# An antibody Fv against a bacterial DUF2922 domain-containing protein

Target, the DUF2922 domain-containing protein: MGERRFFKVLVYEGGEEPKVEVTVPLKLAKWALKILPVVKGEVEKHADLDFESLKELLEEGFNELEELEPLDLVKVNDGDTRVRIAIE

Starting Fv, with its heavy (H:) and light (L:) chains each numbered sequentially: VH: QVQLQESGPGLVAPSQSLSITCTVSGFSLTNFSVNWVRQPPGKGLEWLGMIDTAGRTGYNSALKSRLSISKDNSKSQVFLKMNSLHTDDTARYYCARLSLMGFQYWGQGTTLTVSS VL: DIVLTQSPASLSASVGETVTITCRASGNVGKHVAWYQQKQGKSPQLLVYYAKFLFDGVPSRFSGSGSGTQYSLKINSLQPEDFGSYYCQHGTGTSSTFGGGTKLEIK

Here is the predicted structure of the unmutated complex.
């Protein structure tokens, strides 16, 4: 059993509990890049997030993802909606 | 706890050479590039150069004839050398870690004064 | 070499106002633009990267936008802690450059 780290996509609608929560093990970094299109439709129901720019950024930094410390990669605030994309 | 810390001589005479060391912790120099930036008193930020994960370097074209950047991965140290110092080289010198998010971690900087 | 032209060089504004700082690149920088805040006597701190993404811990009143050669940092509803200097920055694999800076002062 190795140390567990996660790639997360979280969408909040005015509360402290996420309305959308996607969690993928970080050592599956290629999977993290592949799930962004899957969650795009659900997130766009709640927030205006530039997924194409996000995908471009993550593809350019792909080899770096596992080496990063725990942090929020992207935070977007749009009215009461908050989007958080993080490495934990 | 990513950390960078610069150490240098503080005061140097004109025409001499500068050597500043950036000591890093919380990450490996094989995984992230380190960049050097300076700021003259009351002035803006000026990028000096970088060394990447593979040891390749890049320099500000206006300064490149006087600059040399190297590193020792095993010691977690990056070195900035600058020759033929002028009083205009008086500045605070920073090292910073580059990631896909830009320069998210900076050292506190070390001040260099070039004076007779 | 890419040159970044920041405007205005200085700006006076009151708490509660909205301000915009612009950064024009001498060539297409492909959204590889970041914004930094620097308070007097402190190291620069990252605000925005890849033109529009807010770095961790940065208040939502900050936003970045732009593409091609034109980029902006917008600060809504200025707070007392927002006064200081702001820099745009562009970098590629082995080179980087900063804009000339914008000093944001209380009116």
């Amino acid at each position: 059993m190795g140390e567990r780290r996660f790639f997360k996509v979280l969408v909040y609608e005015g509360g402290e509990e996420p309305k959308v929560e996607v969690t993928v093990p970080l050592k599956l970094a290629k999977w993290a890049l592949k799930i962004l299109p899957v969650v795009k439709g659900e997130v766009e129901k709640h927030a205006d997030l530039d997924f194409e720019s996000l995908k471009e950024l993550l593809e350019e930094g792909f080899n770096e993802l596992e080496e990063l410390e725990p942090l929020d990669l992207v935070k977007v605030n749009d009215g009461d909606t908050r989007v958080r994309i993080a490495i934990e | 706890q990513v950390q960078l810390q610069e150490s240098g001589p503080g005061l140097v005479a004109p025409s001499q050479s500068l050597s500043i060391t950036c000591t890093v912790s919380g990450f490996s120099l094989t995984n992230f590039s380190v960049n050097w930036v300076r700021q003259p008193p009351g002035k803006g930020l000026e990028w000096l150069g970088m060394i990447d994960t593979a040891g390749r370097t890049g320099y500000n074209s206006a300064l490149k004839s006087r600059l040399s950047i190297s590193k020792d991965n095993s010691k977690s140290q990056v070195f900035l050398k600058m020759n033929s110092l002028h009083t205009d080289d008086t500045a605070r010198y920073y090292c910073a870690r580059l990631s896909l998010m830009g320069f998210q971690y900076w050292g506190q900087g070390t001040t260099l004064t070039v004076s007779s | 070499d890419i040159v970044l032209t920041q405007s205005p060089a200085s700006l006076s504004a009151s708490v509660g106002e909205t301000v915009t700082i612009t950064c024009r690149a001498s060539g297409n920088v492909g959204k590889h633009v970041a914004w930094y805040q620097q308070k007097q006597g402190k190291s620069p701190q990252l605000l925005v990267y890849y033109a529009k993404f807010l770095f961790d811990g940065v208040p939502s009143r900050f936003s970045g936008s732009g593409s091609g050669t034109q980029y902006s940092l917008k600060i809504n509803s200025l707070q007392p802690e927002d006064f200081g200097s702001y820099y745009c920055q562009h970098g590629t694999g082995t080179s980087s450059t900063f804009g000339g800076g914008t000093k944001l002062e209380i009116k």

Every structure and binding outcome here was computed, and none was measured.

## Around CDR-L2 and the target helix

In trial 1, the binder carrying H:S99N, H:Y105D and L:F53V fell far short of the starting design in predicted binding. L:F53 had rested against target residues S53, L54 and L57, while the two heavy-chain residues only grazed the target. The variant could not be placed reliably. Valine may have been too small for that patch, though the three effects could not be separated. The starting design remained the current lead.

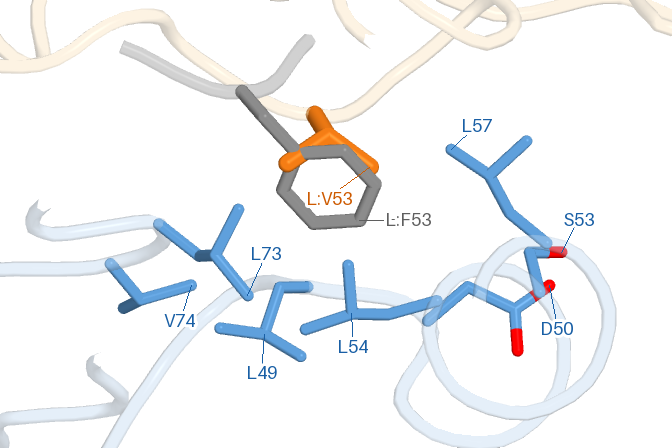
L:F53V near target S53, L54 and L57, with the old side chain gray, the new one orange and target residues blue. In every panel, a dashed line is a polar contact in that particular model; the description keeps to bonds found in a majority of the models.

In trial 2, L:Y50V, L:K52R and L:D56S were predicted to be detrimental. L:Y50 had lain across target S53, E56 and L57, hydrogen-bonding to E56, while L:K52 and L:D56 formed salt bridges with target D50 and K75. No dependable pose emerged. Arginine kept the positive charge, so the lost tyrosine or aspartate seemed a likelier cause.

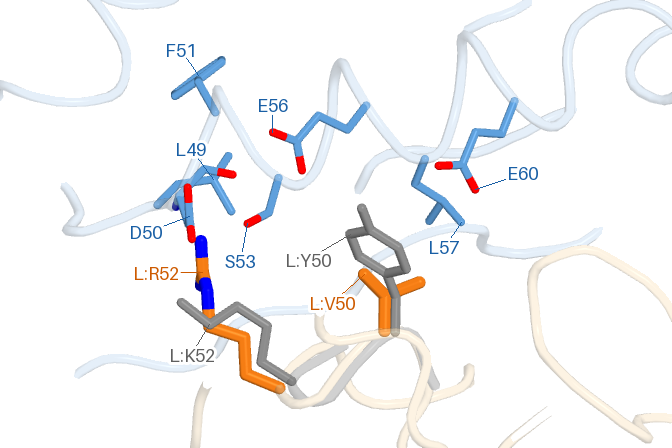
L:Y50V and L:K52R, laid onto the earlier pose, near target D50, S53, E56 and L57.

With H:F32K, L:K31L and L:Y49M in trial 3, predicted affinity dropped steeply. H:F32 had covered target E64, E67 and L68, L:K31 had bonded to S53 and E56, and L:Y49 had touched L57. The variant's placement was uncertain, but two rings were gone, and leucine could not have replaced lysine's polar bonds.

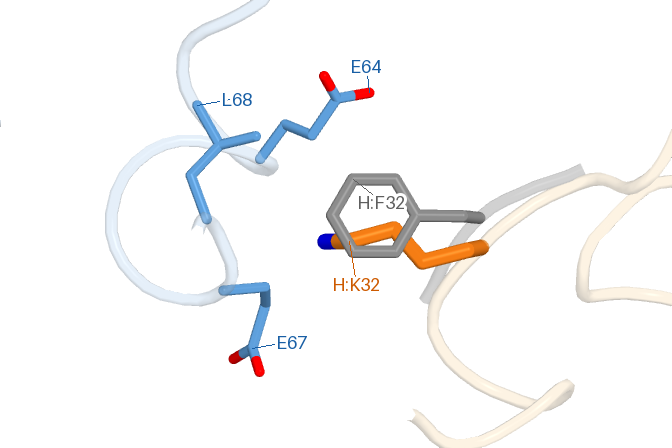
H:F32K, laid onto the earlier pose, near target E64, E67 and L68.

Trial 4's binder, carrying only L:Y49W, greatly underperformed the current lead in the prediction. This framework tyrosine had leaned on target L57, and with tryptophan no convincing complex formed in the model. The larger ring may not have fitted, and evidently being aromatic was not enough.

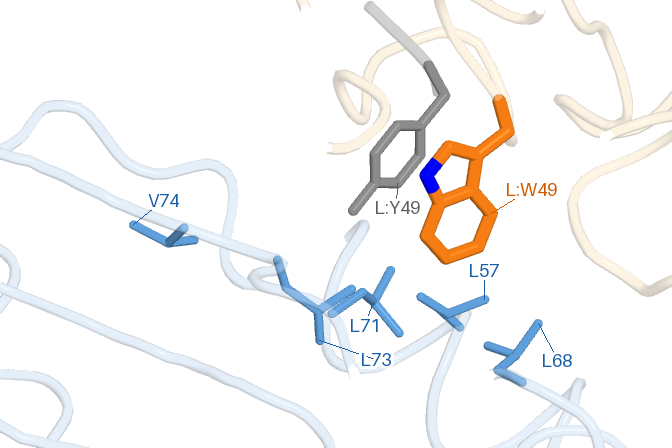
L:Y49W near target L57, L71 and L73.

In trial 5, H:R97I, L:Y49S and L:Y50K were predicted to be highly detrimental. They removed H:R97's salt bridge to target E69 and both tyrosines lying against L57, and the pose became unreliable. Placing a lysine near acidic target E56 apparently could not make up for those losses.

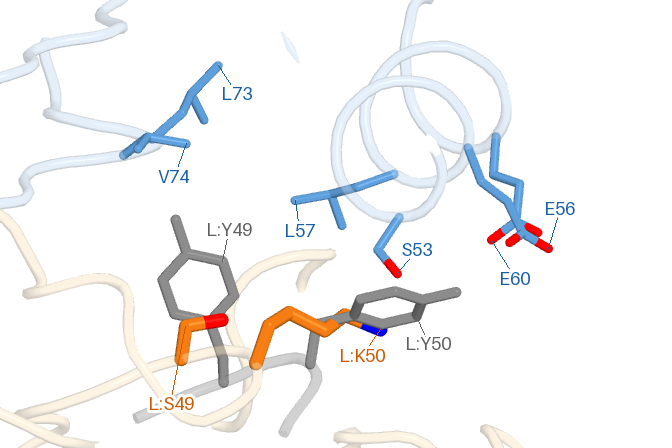
L:Y50K and L:Y49S near target E56, L57 and E60.

When trial 6 introduced H:Y105S, L:Y49L and L:D56Y, modelled affinity fell sharply. H:Y105 had only brushed target E69, and L:Y49 had touched L57. L:D56 had paired with target K75 while sitting near the like-charged D72. With no trustworthy pose, the cause stayed open, although L:Y49 had again been replaced.

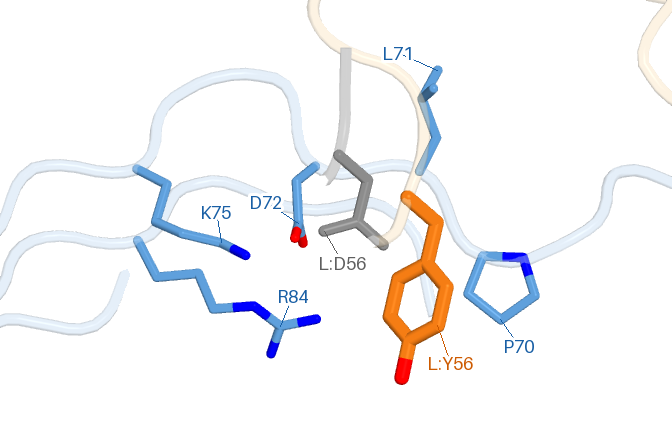
L:D56Y near target L71, D72 and K75.

## CDR-H3 and the helix-to-loop stretch

The trial 7 binder, with H:L100W, H:Y105H and L:Y49T, underperformed the current lead in predicted binding. H:L100 had nestled among target L57, G61, E64 and L68, its backbone hydrogen-bonded to E64. The variant had no well-defined pose. Tryptophan may have been too bulky, but the loss of L:Y49 could also have been responsible.

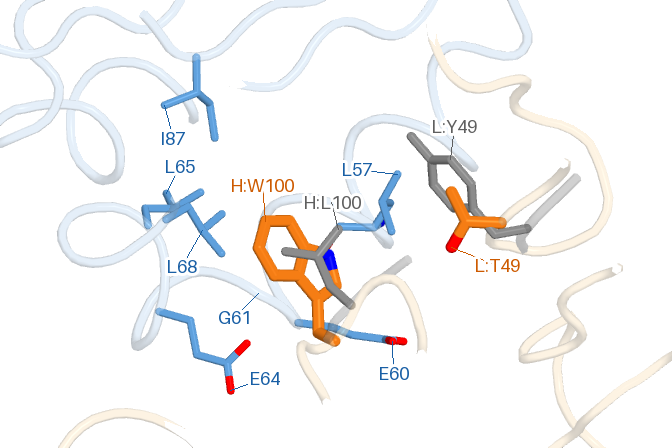
H:L100W and L:Y49T near target L57, G61, E64 and L68.

In trial 8, H:R97F alone was predicted to be severely detrimental. Phenylalanine could not reproduce the arginine's salt bridge to target E69, and the binder was no longer placed with confidence. This suggested that the charge pair was an anchor, although arginine may also have supported the loop's shape.

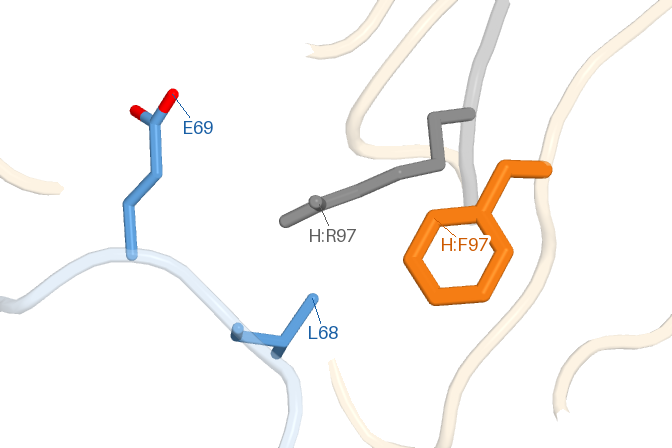
H:R97F near target L68 and E69.

With H:L100F in trial 9, predicted affinity climbed. Phenylalanine kept leucine's contacts and the backbone bond to target E64, and also reached L65. Glycine has no side chain, so target G61 plausibly left room for the ring. Elsewhere, L:D56 traded its salt bridge with K75 for contact with target L71. This variant became the current lead.

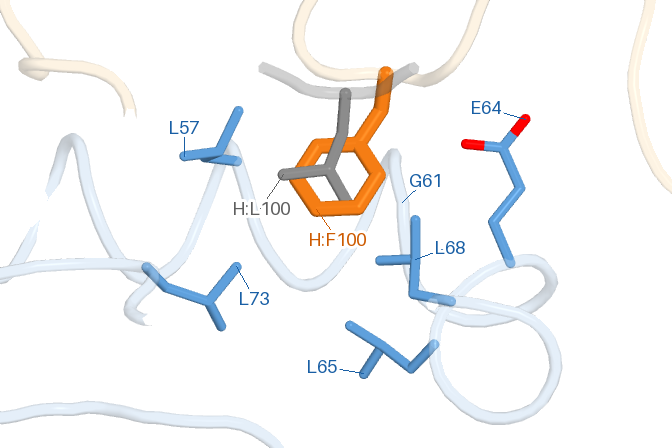
H:L100F near target L57, G61, E64, L65 and L68.

Trial 10's binder, carrying H:L98Q, H:F100L and H:M101F, trailed the current lead in predicted binding. H:98 still only skimmed target E64. H:F101 added target L73 to methionine's contacts with L68 and L71, but H:L100 no longer reached L65. H:Q104 and H:Y105 also lost their hydrogen bonds to target E69, and these losses may have outweighed the gain.

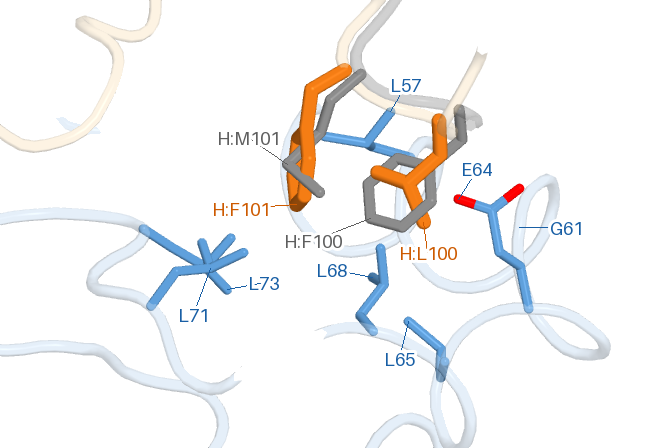
H:F100L and H:M101F near target L65, L68, L71 and L73.

In trial 11, H:L98Q by itself was predicted to be about neutral and was not kept. Leucine and glutamine alike hardly met target E64. The previous setback therefore probably involved the substitutions at H:100 and H:101.

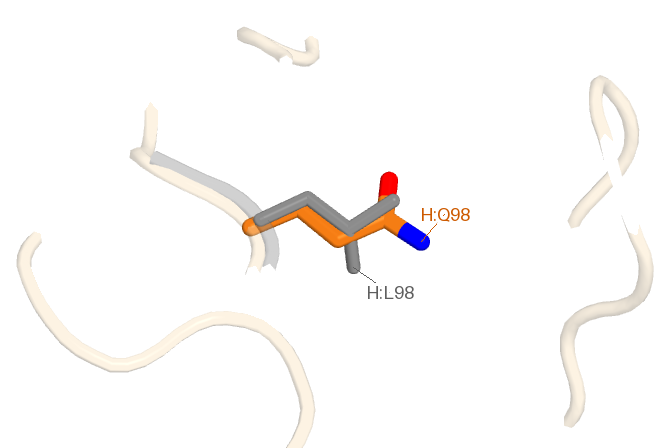
H:L98Q, with no target residue close enough to be drawn.

When trial 12 combined H:L98Q, H:S99V and H:Q104F, computed affinity rose. H:Q98 stayed peripheral, while H:V99 settled against target L68, which serine had only grazed. H:F104 exchanged glutamine's hydrogen bond with E69 for contact with target L71. Meanwhile H:F100 lost L68, and H:M101 lost both L68 and L71. The new nonpolar side chains may have covered those leucines better, though neither was tested alone. All three substitutions entered the current lead.

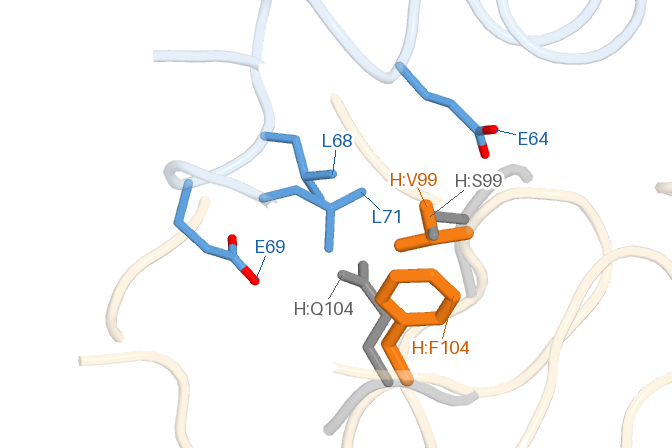
H:Q104F and H:S99V near target E64, L68, E69 and L71.

## The CDR-H3 tip and its flanking loops

In trial 13, the binder bearing H:F32E, H:F100Y and L:Y49F lagged far behind the current lead in the prediction, and its pose was unresolved. Glutamate replaced a ring lying on target E64, E67 and L68, inviting charge repulsion. H:Y100 added a hydroxyl where phenylalanine had met L57, G61, E64 and L65. L:Y49, by then only lightly touching the target, lost its hydroxyl. Any of these could have contributed.

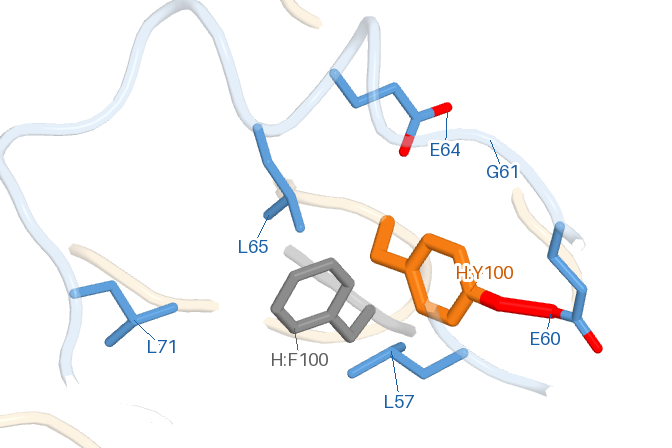
H:F100Y near target L57, G61, E64 and L65.

In trial 14, H:M101F was predicted to be roughly neutral, leaving the current lead unchanged. Methionine had no lasting target contact, whereas phenylalanine lay against E60, and H:F100 regained L68. L:Y50 also picked up target E60 but lost S53 and its hydrogen bond to E56. The gains and losses seemed to cancel.

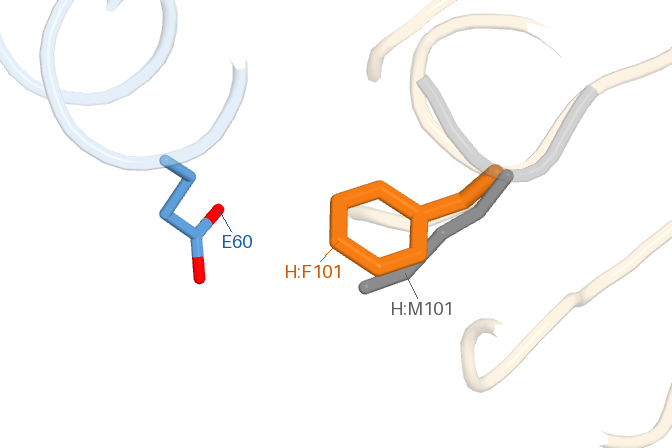
H:M101F near target E60.

With H:V99A, H:F100L and H:M101F in trial 15, predicted affinity increased. H:A99 drew back from target L68. H:L100 contacted L57, G61 and L68 and kept the backbone bond to E64, while H:F101 now reached L57 as well as E60. L:Y50 shifted as in trial 14, and L:D56 gained target L71.

Since H:M101F alone had been neutral, the smaller neighbors may have let its ring seat better. The same H:L100 and H:F101 pair had fared poorly in trial 10, so its value appeared to depend on the rest of the loop. All three substitutions were carried into the current lead.

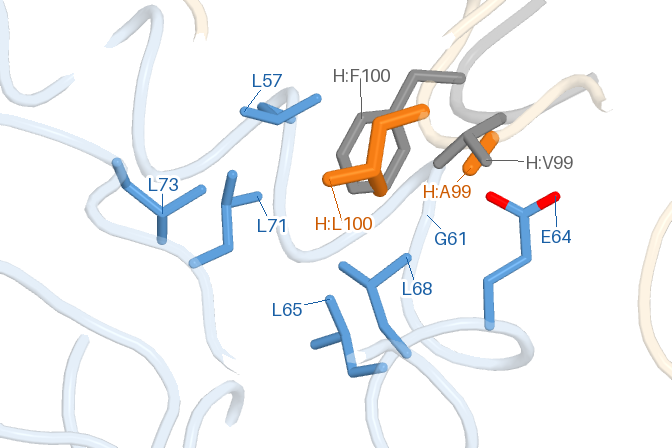
H:F100L and H:V99A near target L57, G61, E64 and L68.

Trial 16's binder, carrying H:R97V, H:L100K and H:F104M, fell well below the current lead in predicted binding, by a wide margin and without a credible pose. It gave up the arginine paired with target E69 and the ring on L71, and put a charge where leucine had met L57 and L68. The arginine's loss alone might have sufficed, given trial 8.

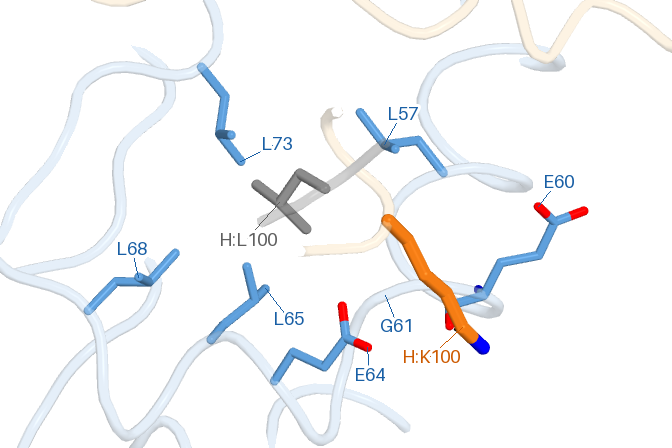
H:L100K near target L57, G61, E64 and L68.

## The whole interface

The best design was that of trial 15, with a confidently modelled interface and far better predicted binding than the start. Its net substitutions, all in CDR-H3, were H:L98Q, H:S99A, H:M101F and H:Q104F.

Final Fv: VH: QVQLQESGPGLVAPSQSLSITCTVSGFSLTNFSVNWVRQPPGKGLEWLGMIDTAGRTGYNSALKSRLSISKDNSKSQVFLKMNSLHTDDTARYYCARQALFGFFYWGQGTTLTVSS VL: DIVLTQSPASLSASVGETVTITCRASGNVGKHVAWYQQKQGKSPQLLVYYAKFLFDGVPSRFSGSGSGTQYSLKINSLQPEDFGSYYCQHGTGTSSTFGGGTKLEIK

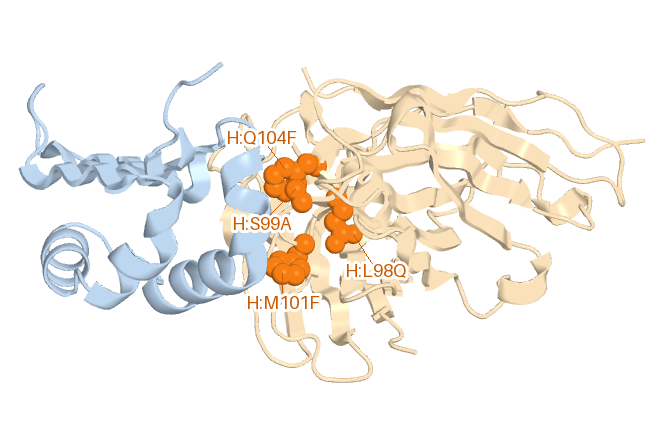
The final complex, with the target pale blue, the binder pale orange and side chains that differ from the start as orange spheres.

The predictions favored nonpolar cover for the target's leucines, with complementary charges around them. H:100 suited leucine or phenylalanine beside target L57 and G61, depending on its neighbors. The best combination joined H:L100 with a small H:A99, H:F101 on target L57 and E60, and H:F104 on L71, while H:98 accepted leucine or glutamine.

The single substitutions argued most clearly for keeping H:R97, paired with target E69, and L:Y49, beside L57. On weaker evidence from combined substitutions, the predictions also favored the rings at H:F32, L:Y50 and L:F53, and the lysines L:K31 and L:K52 opposite target E56 and D50. They disfavored every variant that replaced H:R97 or L:Y49, and those with a charge at H:32 or tryptophan, tyrosine or lysine at H:100, though these last changes were never tested alone.